# Mutations in a minibinder against a Streptomyces DUF397 protein

The binder covered a surface of the Streptomyces DUF397 domain-containing protein made of an N-terminal strand with an exposed phenylalanine, the acidic loop that follows it, and a helical patch where nonpolar side chains lie beside charged ones.

Target sequence: MGYTFIGKDPESDVNGCPAVWVGDDRRLLVQGRRAGDDVQARTVADSPRAEDETLIVLEPRMIPLLKEAIRVAESG

Starting design, an 80-residue helical minibinder: SEEREFRAVREGIEELAKLLKERYPGVSDEELRNAAQTIMWYVYYAVILGSEEGAEILKKRLSPEDYELVKRIYLEKLAQ

In silico complex, binder last:
């Protein structure tokens, strides 16, 4: 099972970066910061989270990388 | 347009990966492509989005000549 690296946001390069990959099976792998407790609490009513789920936050700067990842996934 | 900006990144990655393979023939194709991916998206961030951090990282990691080279690759693809 292989993953194609798309890119990462340079703003956090030193301490970890939001990043995205596309798998050979067209899965998207996304690395991001865990959402703060306030955001977690406000959103759980819309969609409760399973034990193995969490909410992550991607800053608007990640939008170009997400768009390219989607293009790659849709092309495979 | 955004379509041209992203196309320029993709074409820049292809050109840069070829140049990196010439310089570092013992490095795997995957490692070189990942380096080209990182560099060209950082160029996009610096040039299109005005990211000071993207520009600073590129300047710290690349010689001044190579920094200007990767920017030129992107801008030439963007102009096409």
């Amino acid at each position: 099972m292989g993953y194609t690296f798309i890119g990462k946001d340079p703003e956090s390069d030193v301490n970890g970066c939001p990043a995205v990959w596309v798998g050979d099976d067209r899965r998207l792998l996304v690395q991001g910061r865990r959402a703060g407790d306030d955001v977690q609490a406000r959103t759980v009513a819309d969609s409760p989270r399973a034990e193995d789920e969490t909410l992550i936050v991607l800053e608007p700067r990640m939008i170009p990388l997400l768009k390219e990842a989607i293009r790659v996934a849709e092309s495979g | 347009s955004e379509e041209r900006e992203f196309r320029a990144v993709r074409e820049g990655i292809e050109e840069l990966a070829k140049l990196l393979k010439e310089r570092y023939p013992g490095v795997s194709d995957e490692e070189l492509r990942n380096a080209a991916q990182t560099i060209m998206w950082y160029v996009y961030y610096a040039v299109i989005l005005g990211s000071e951090e993207g520009a600073e990282i590129l300047k710290k990691r690349l010689s001044p000549e190579d920094y200007e080279l990767v920017k030129r690759i992107y801008l030439e693809k963007l102009a096409q």

All structures and binding changes described here came from computational prediction, not from laboratory measurement.

In the starting model, binder helix 1 lay against target P64, K67, E68 and R71. Helix 2 ran through the middle of the site, from target F5 on the strand to P10 in the loop, and also met the helical patch. Helix 3 faced target P10, E11 and D13. Each mutant was built on the running best, initially the starting design, and compared with it.

## 1. R10W/R33T

Binder R10, in helix 1, formed a salt bridge with target E68 and rested against the like-charged R71, while binder R33, in helix 2, had no consistent contact. The modelled interaction got weaker, and the mutant could not be placed reliably on the target. Loss of the salt bridge was a plausible cause, although neither mutation was tested alone.

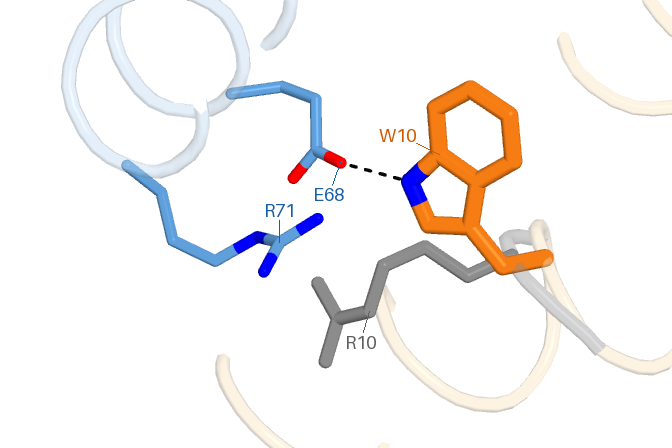
R10W beside target E68 and R71, with the old side chain in gray, the new one in orange and target residues in blue. In every panel, a dashed line is a polar contact in that particular model; some don't hold up in repeat predictions, and the text doesn't count them.

## 2. R10H

Here the arginine that paired with target E68 was the only residue changed. The mutation was expected to reduce affinity, and left the binding geometry uncertain. Histidine is shorter and mostly neutral, so the result suggested that reaching E68 with a positive charge outweighed any repulsion from target R71.

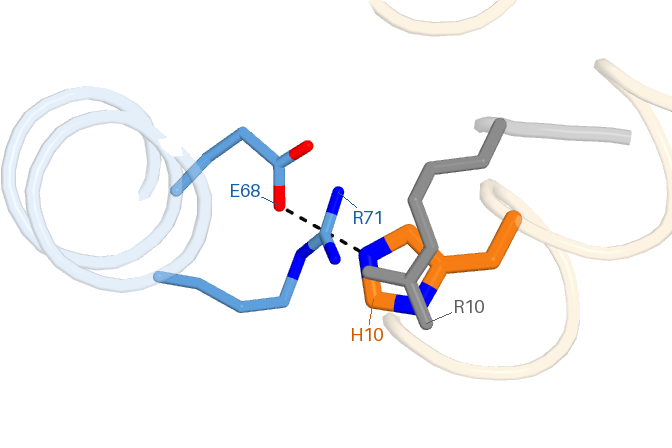
R10H with target E68 and R71.

## 3. R10Y/Y42N

A tyrosine replaced the same salt-bridging arginine, and an asparagine replaced binder Y42 in helix 2, which lay against target K8 and P10 and hydrogen-bonded to D13. This mutant was expected to be a much weaker binder. No dependable pose emerged, perhaps because contacts with the helical patch and the loop were disturbed at once.

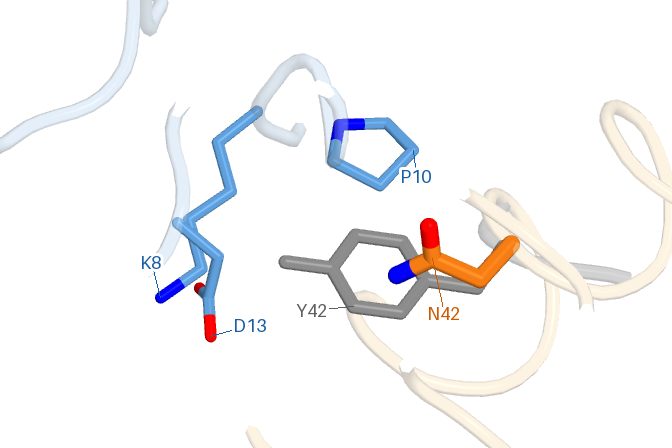
Y42N laid onto the earlier design's pose, near target K8, P10 and D13.

## 4. R33L/W41L

Both mutations fell in helix 2, where R33 had no regular partner and W41 covered target P64, L65 and E68. The modelled interaction got far weaker, with no well-defined complex. Leucine is hydrophobic but probably could not replace the broad face of the indole ring, though an effect of R33L could not be excluded.

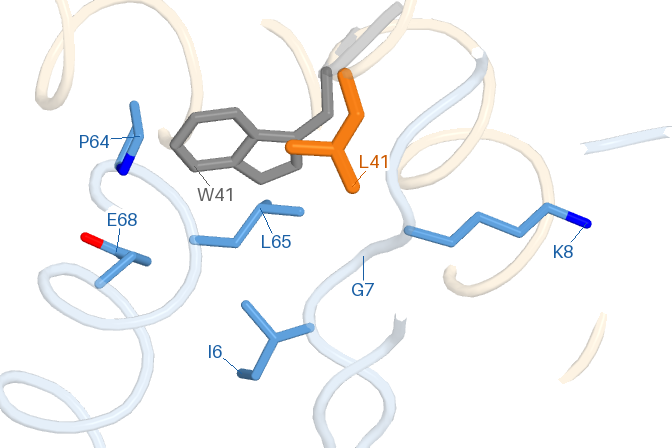
W41L superimposed on the earlier design's pose, among target I6, G7, K8, P64, L65 and E68.

## 5. Y42I

Binder Y42, with its ring on target K8 and P10 and its hydrogen bond to D13, became isoleucine. Affinity was expected to fall, and the prediction gave no trustworthy placement. A short, branched side chain with no polar group likely suited this polar loop poorly.

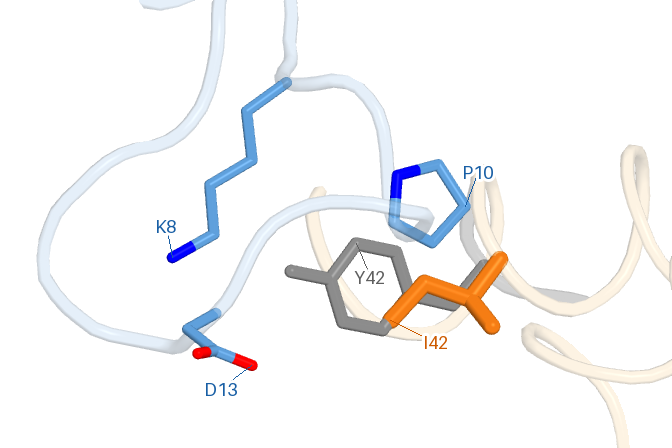
Y42I beside target K8, P10 and D13.

## 6. Q37V/E53K

Binder Q37, in helix 2, touched target F5 and hydrogen-bonded to the backbone of F5 and I6. Binder E53, in helix 3, sat against the similarly negative target E11. Together the mutations were expected to enhance affinity, and the mutant became the running best.

V37 stayed on target F5 without the hydrogen bonds, and K53 lay against target E11. Binder W41 gained a hydrogen bond to the target I6 backbone, and binder S51 gained one to E11. Binder Y45 traded target L65 for P64, while binder Y42 and I57 lost touch with target K8 and P10, respectively. Nonpolar packing on F5 and relief of charge repulsion may both have helped, but their shares could not be separated.

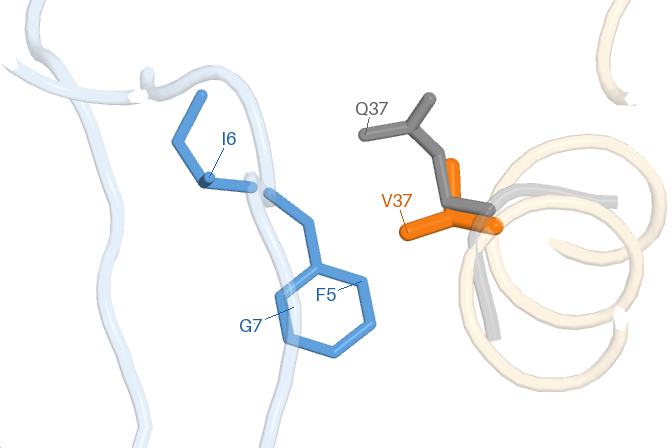
Q37V next to target F5, I6 and G7.

## 7. E2D

This mutation shortened binder E2, in helix 1, which lay along target K67 and formed a salt bridge with it. The result was expected to be a weaker binder. D2 kept the salt bridge but lost the packing, suggesting that glutamate's extra methylene mattered along with its charge.

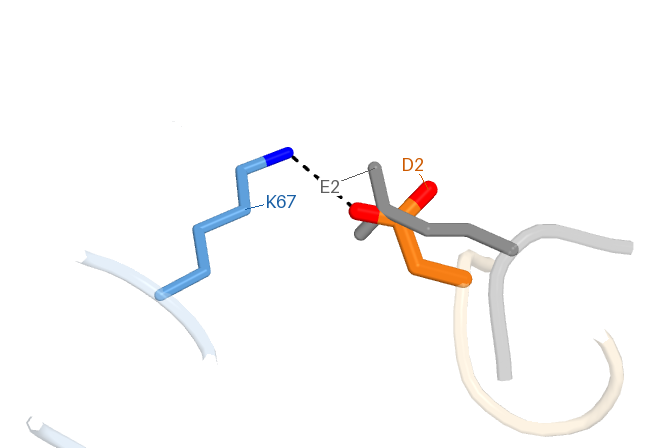
E2D with target K67.

## 8. W41S/Y45W

Binder W41 bridged the target I6 backbone and target P64, L65 and E68. One helical turn away, binder Y45 contacted target P10, R61 and P64 and hydrogen-bonded to the backbone of that arginine. Replacing both made the modelled interaction much weaker, and the binder's position became uncertain. Serine probably left a gap at the centre of the interface, and tryptophan may have fitted the tyrosine's site badly.

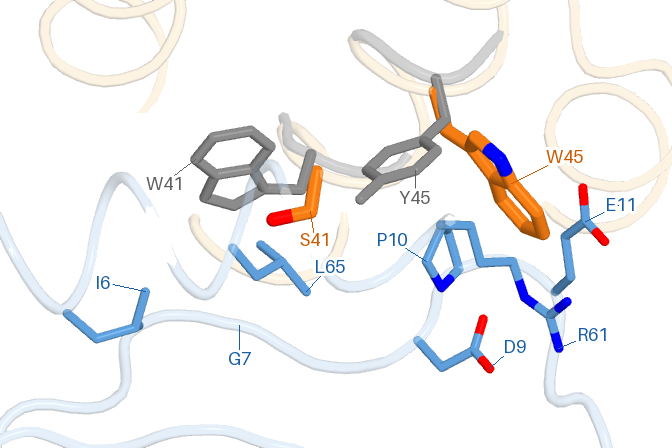
W41S/Y45W laid onto the earlier design's pose, with target I6, G7, D9, P10, E11, R61 and L65.

## 9. V37N

Binder V37, resting on target F5, was exchanged for a polar residue of similar size. This was expected to reduce affinity. There was no reliable pose to inspect, but the result fitted a preference for a nonpolar partner beside the phenyl ring. Asparagine may also have been too short for the backbone hydrogen bonds that glutamine had made.

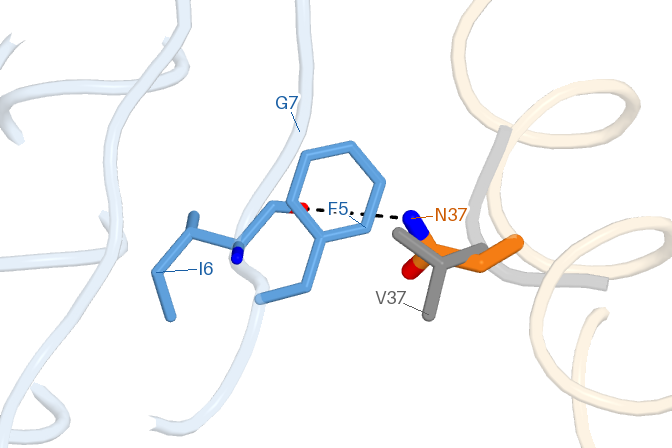
V37N near target F5, I6 and G7.

## 10. R10Q/R61Y

Two binder arginines were replaced: R10, salt-bridged to target E68, and R61 in helix 3, salt-bridged to target D13. The modelled interaction weakened. Q10 still touched and hydrogen-bonded to E68, whereas Y61 only grazed target D13 and V14. Neutral contacts seemed a poor substitute for charge pairs with these acids, though the cost of each mutation was unknown.

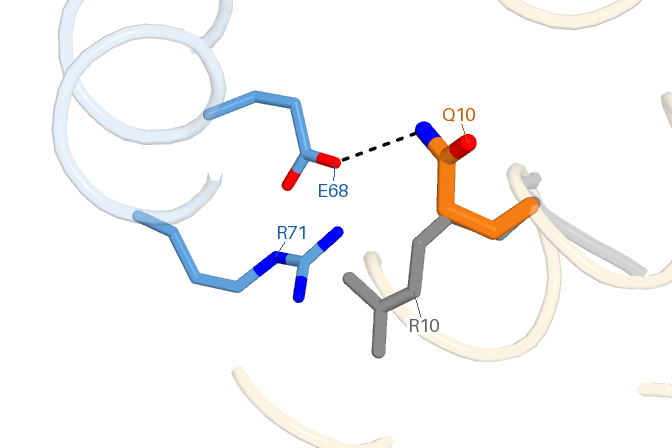
R10Q beside target E68 and R71.

## 11. V37N/I57L

Asparagine again replaced the valine on target F5, this time with leucine in place of binder I57, which lay against target E11 and D13 from helix 3. The mutant was expected to bind more weakly and had no clear docking arrangement. V37N had been unfavorable by itself, so little could be inferred about I57L.

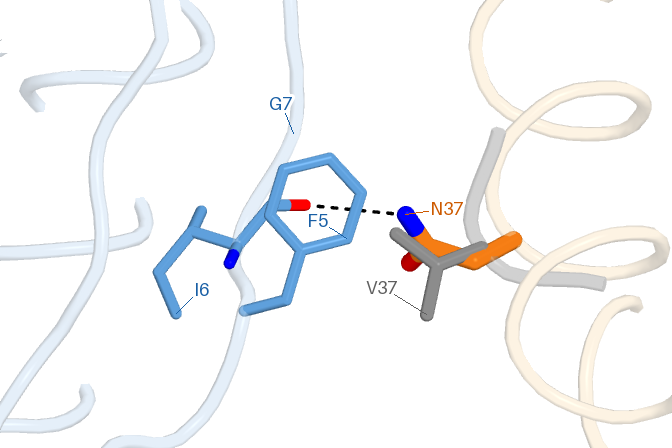
V37N in the double mutant, with target F5, I6 and G7.

## 12. Y44N

Binder Y44, in helix 2, leaned on target P64. With asparagine there, predicted affinity was essentially unchanged, and the running best was retained. N44 made no persistent contact with the target, which implied that the ring's contact with P64 had contributed little.

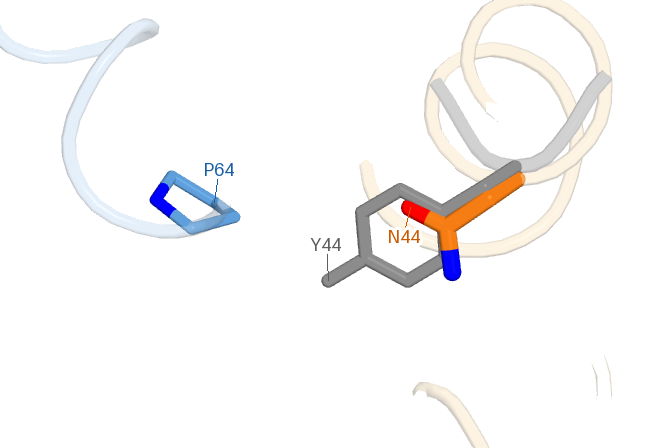
Y44N next to target P64.

## 13. G54R

Binder G54, in helix 3, lightly brushed target P10 and E11. Putting arginine in its place weakened the modelled interaction and left the complex poorly defined. A positive charge might seem suited to the acidic loop, but there was probably too little room for so long a side chain.

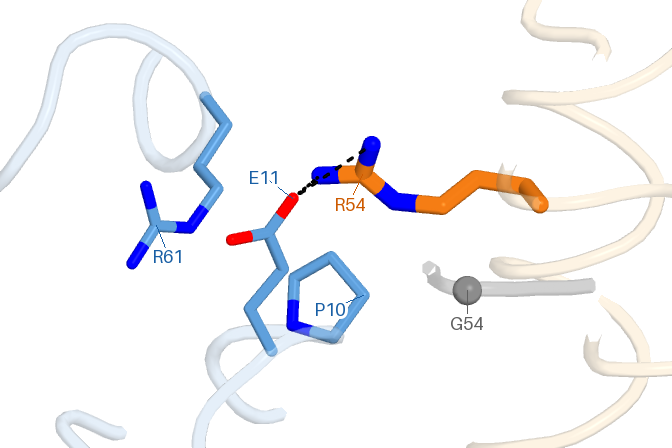
G54R among target P10, E11 and R61.

## 14. Y44I

The binder tyrosine on target P64 was next changed to isoleucine. This was expected to reduce affinity sharply, and no credible pose was obtained. Losing the P64 contact did not explain the result, since Y44N had lost it without penalty. The β-branched side chain may instead have disturbed helix 2 or its packing.

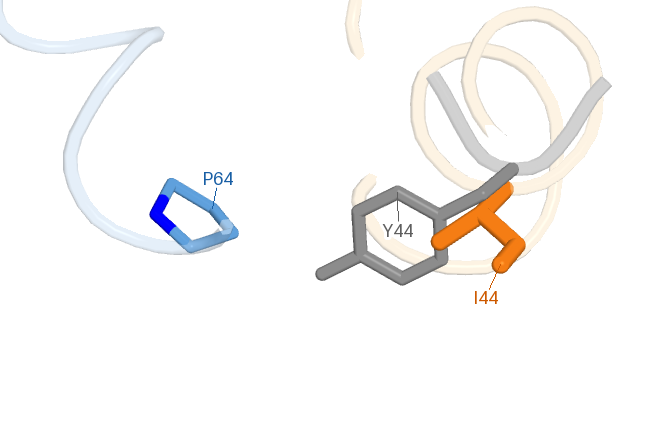
Y44I next to target P64.

## 15. R33E/Y45Q

In the running best, binder R33 just skimmed target T4 and F5, while binder Y45 sat among target P10, R61 and P64 with its backbone hydrogen bond. The double mutant was expected to be a far weaker binder and could not be positioned with confidence. Loss of the ring spanning the loop and helical patch was a likely reason, but the charge reversal at position 33 may have contributed.

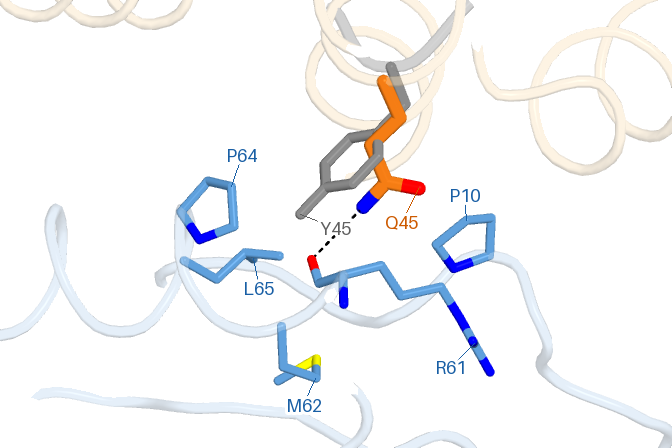
Y45Q with target P10, R61, M62, P64 and L65.

## 16. G54A

A methyl group was added at binder G54, which made only glancing contact with target P10 and E11. The modelled interaction got stronger, and this mutant became the running best. A54 touched the same residues just as lightly, and binder Y42 regained contact with target K8. The contacts explained little, but alanine may have steadied helix 3 while fitting where arginine apparently could not.

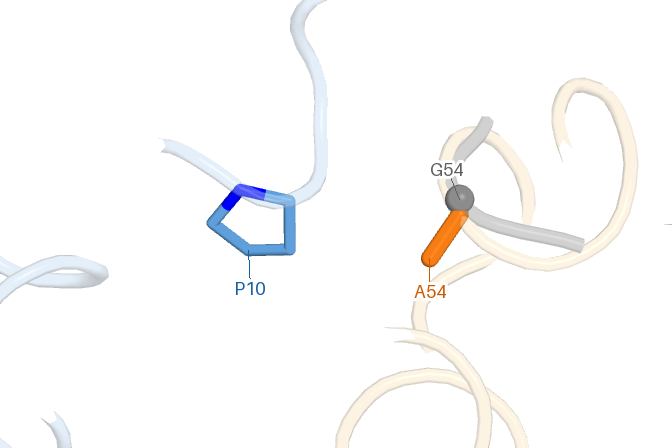
G54A beside target P10.

## 17. V37N/K60R

This mutant changed binder V37, on target F5, and binder K60 in helix 3, which by then formed a salt bridge with target D13. A large loss of affinity was predicted, with no settled binding mode. V37N had already been unfavorable alone. Arginine kept the charge at position 60, and whether its different shape deepened the loss was unclear.

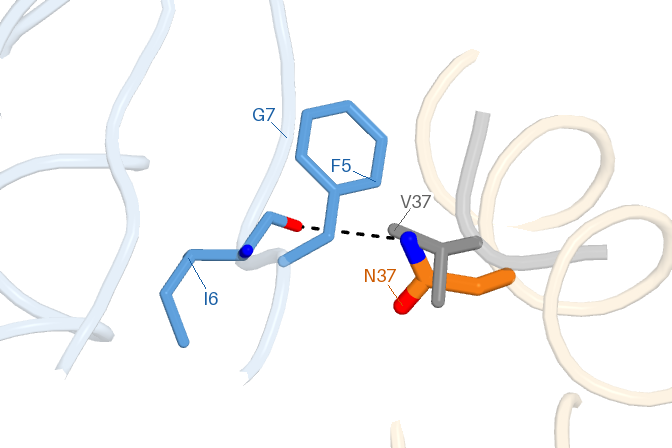
V37N facing target F5, I6 and G7.

## 18. Y42K/I57T

Binder Y42 now lay on target K8 and P10 and hydrogen-bonded to the backbone of D9 and S12, while binder I57 touched target E11, S12 and D13. The mutant was expected to be a stronger binder and became the running best.

K42 rested on target P10 and hydrogen-bonded to the backbone of P10 and S12, and T57 kept contact with target E11 and D13. Unlike isoleucine or asparagine, lysine offers a long nonpolar stem ending in a positive hydrogen-bond donor, which plausibly suited the acidic loop. Threonine may also have been a better neighbor for the acids, and neither mutation was isolated.

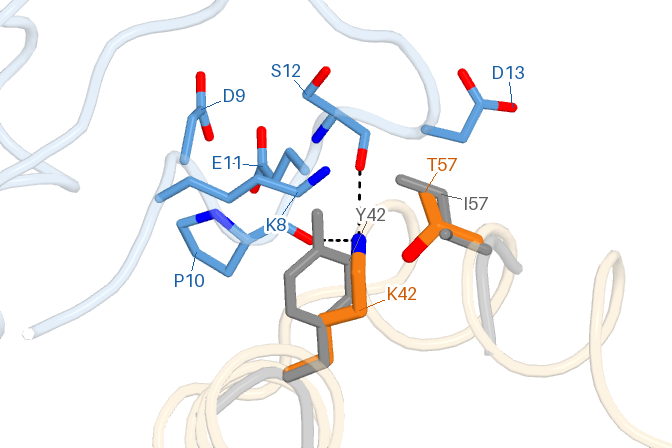
Y42K/I57T with target K8, D9, P10, E11, S12 and D13.

## The best design

The best design overall was mutant 18, which carried Q37V/Y42K/E53K/G54A/I57T relative to the start. It was expected to be a much stronger binder than the starting design, and its interface was predicted with confidence.

Final sequence: SEEREFRAVREGIEELAKLLKERYPGVSDEELRNAAVTIMWKVYYAVILGSEKAAETLKKRLSPEDYELVKRIYLEKLAQ

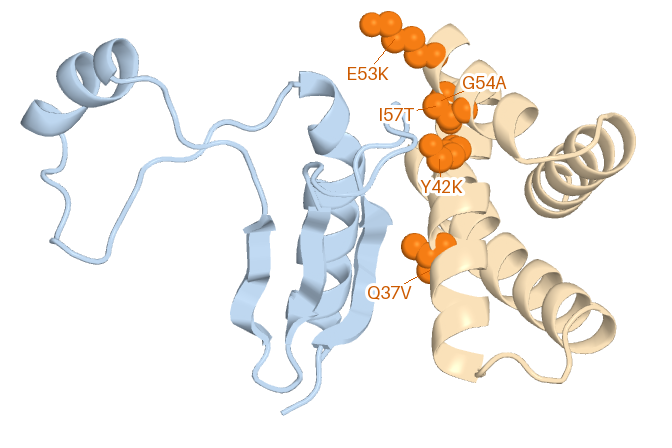
The final complex, with the target in pale blue, the binder in pale orange and side chains that differ from the start as orange spheres.

## What the target wants from a binder

At the centre, the predictions favored keeping binder W41, which linked the target's strand to its helical patch, and Y45, which linked that patch to the loop. Every mutant lacking either was predicted to be far weaker, although all were double mutants. Beside target F5, nonpolar valine was preferred to asparagine at binder position 37. Along the helical patch, long side chains of complementary charge did best: binder E2 for target K67, and binder R10 for target E68.

Facing the acidic loop, the favored combination was lysine at binder positions 42 and 53, threonine at 57 and a small alanine at 54, with binder K60 and R61 retained. The predictions argued against a bulky residue at 54, isoleucine at 42 or 44, a shorter acid at 2 and loss of the positive charge at 10. Binder position 44 did not appear to need its ring, since asparagine served about as well.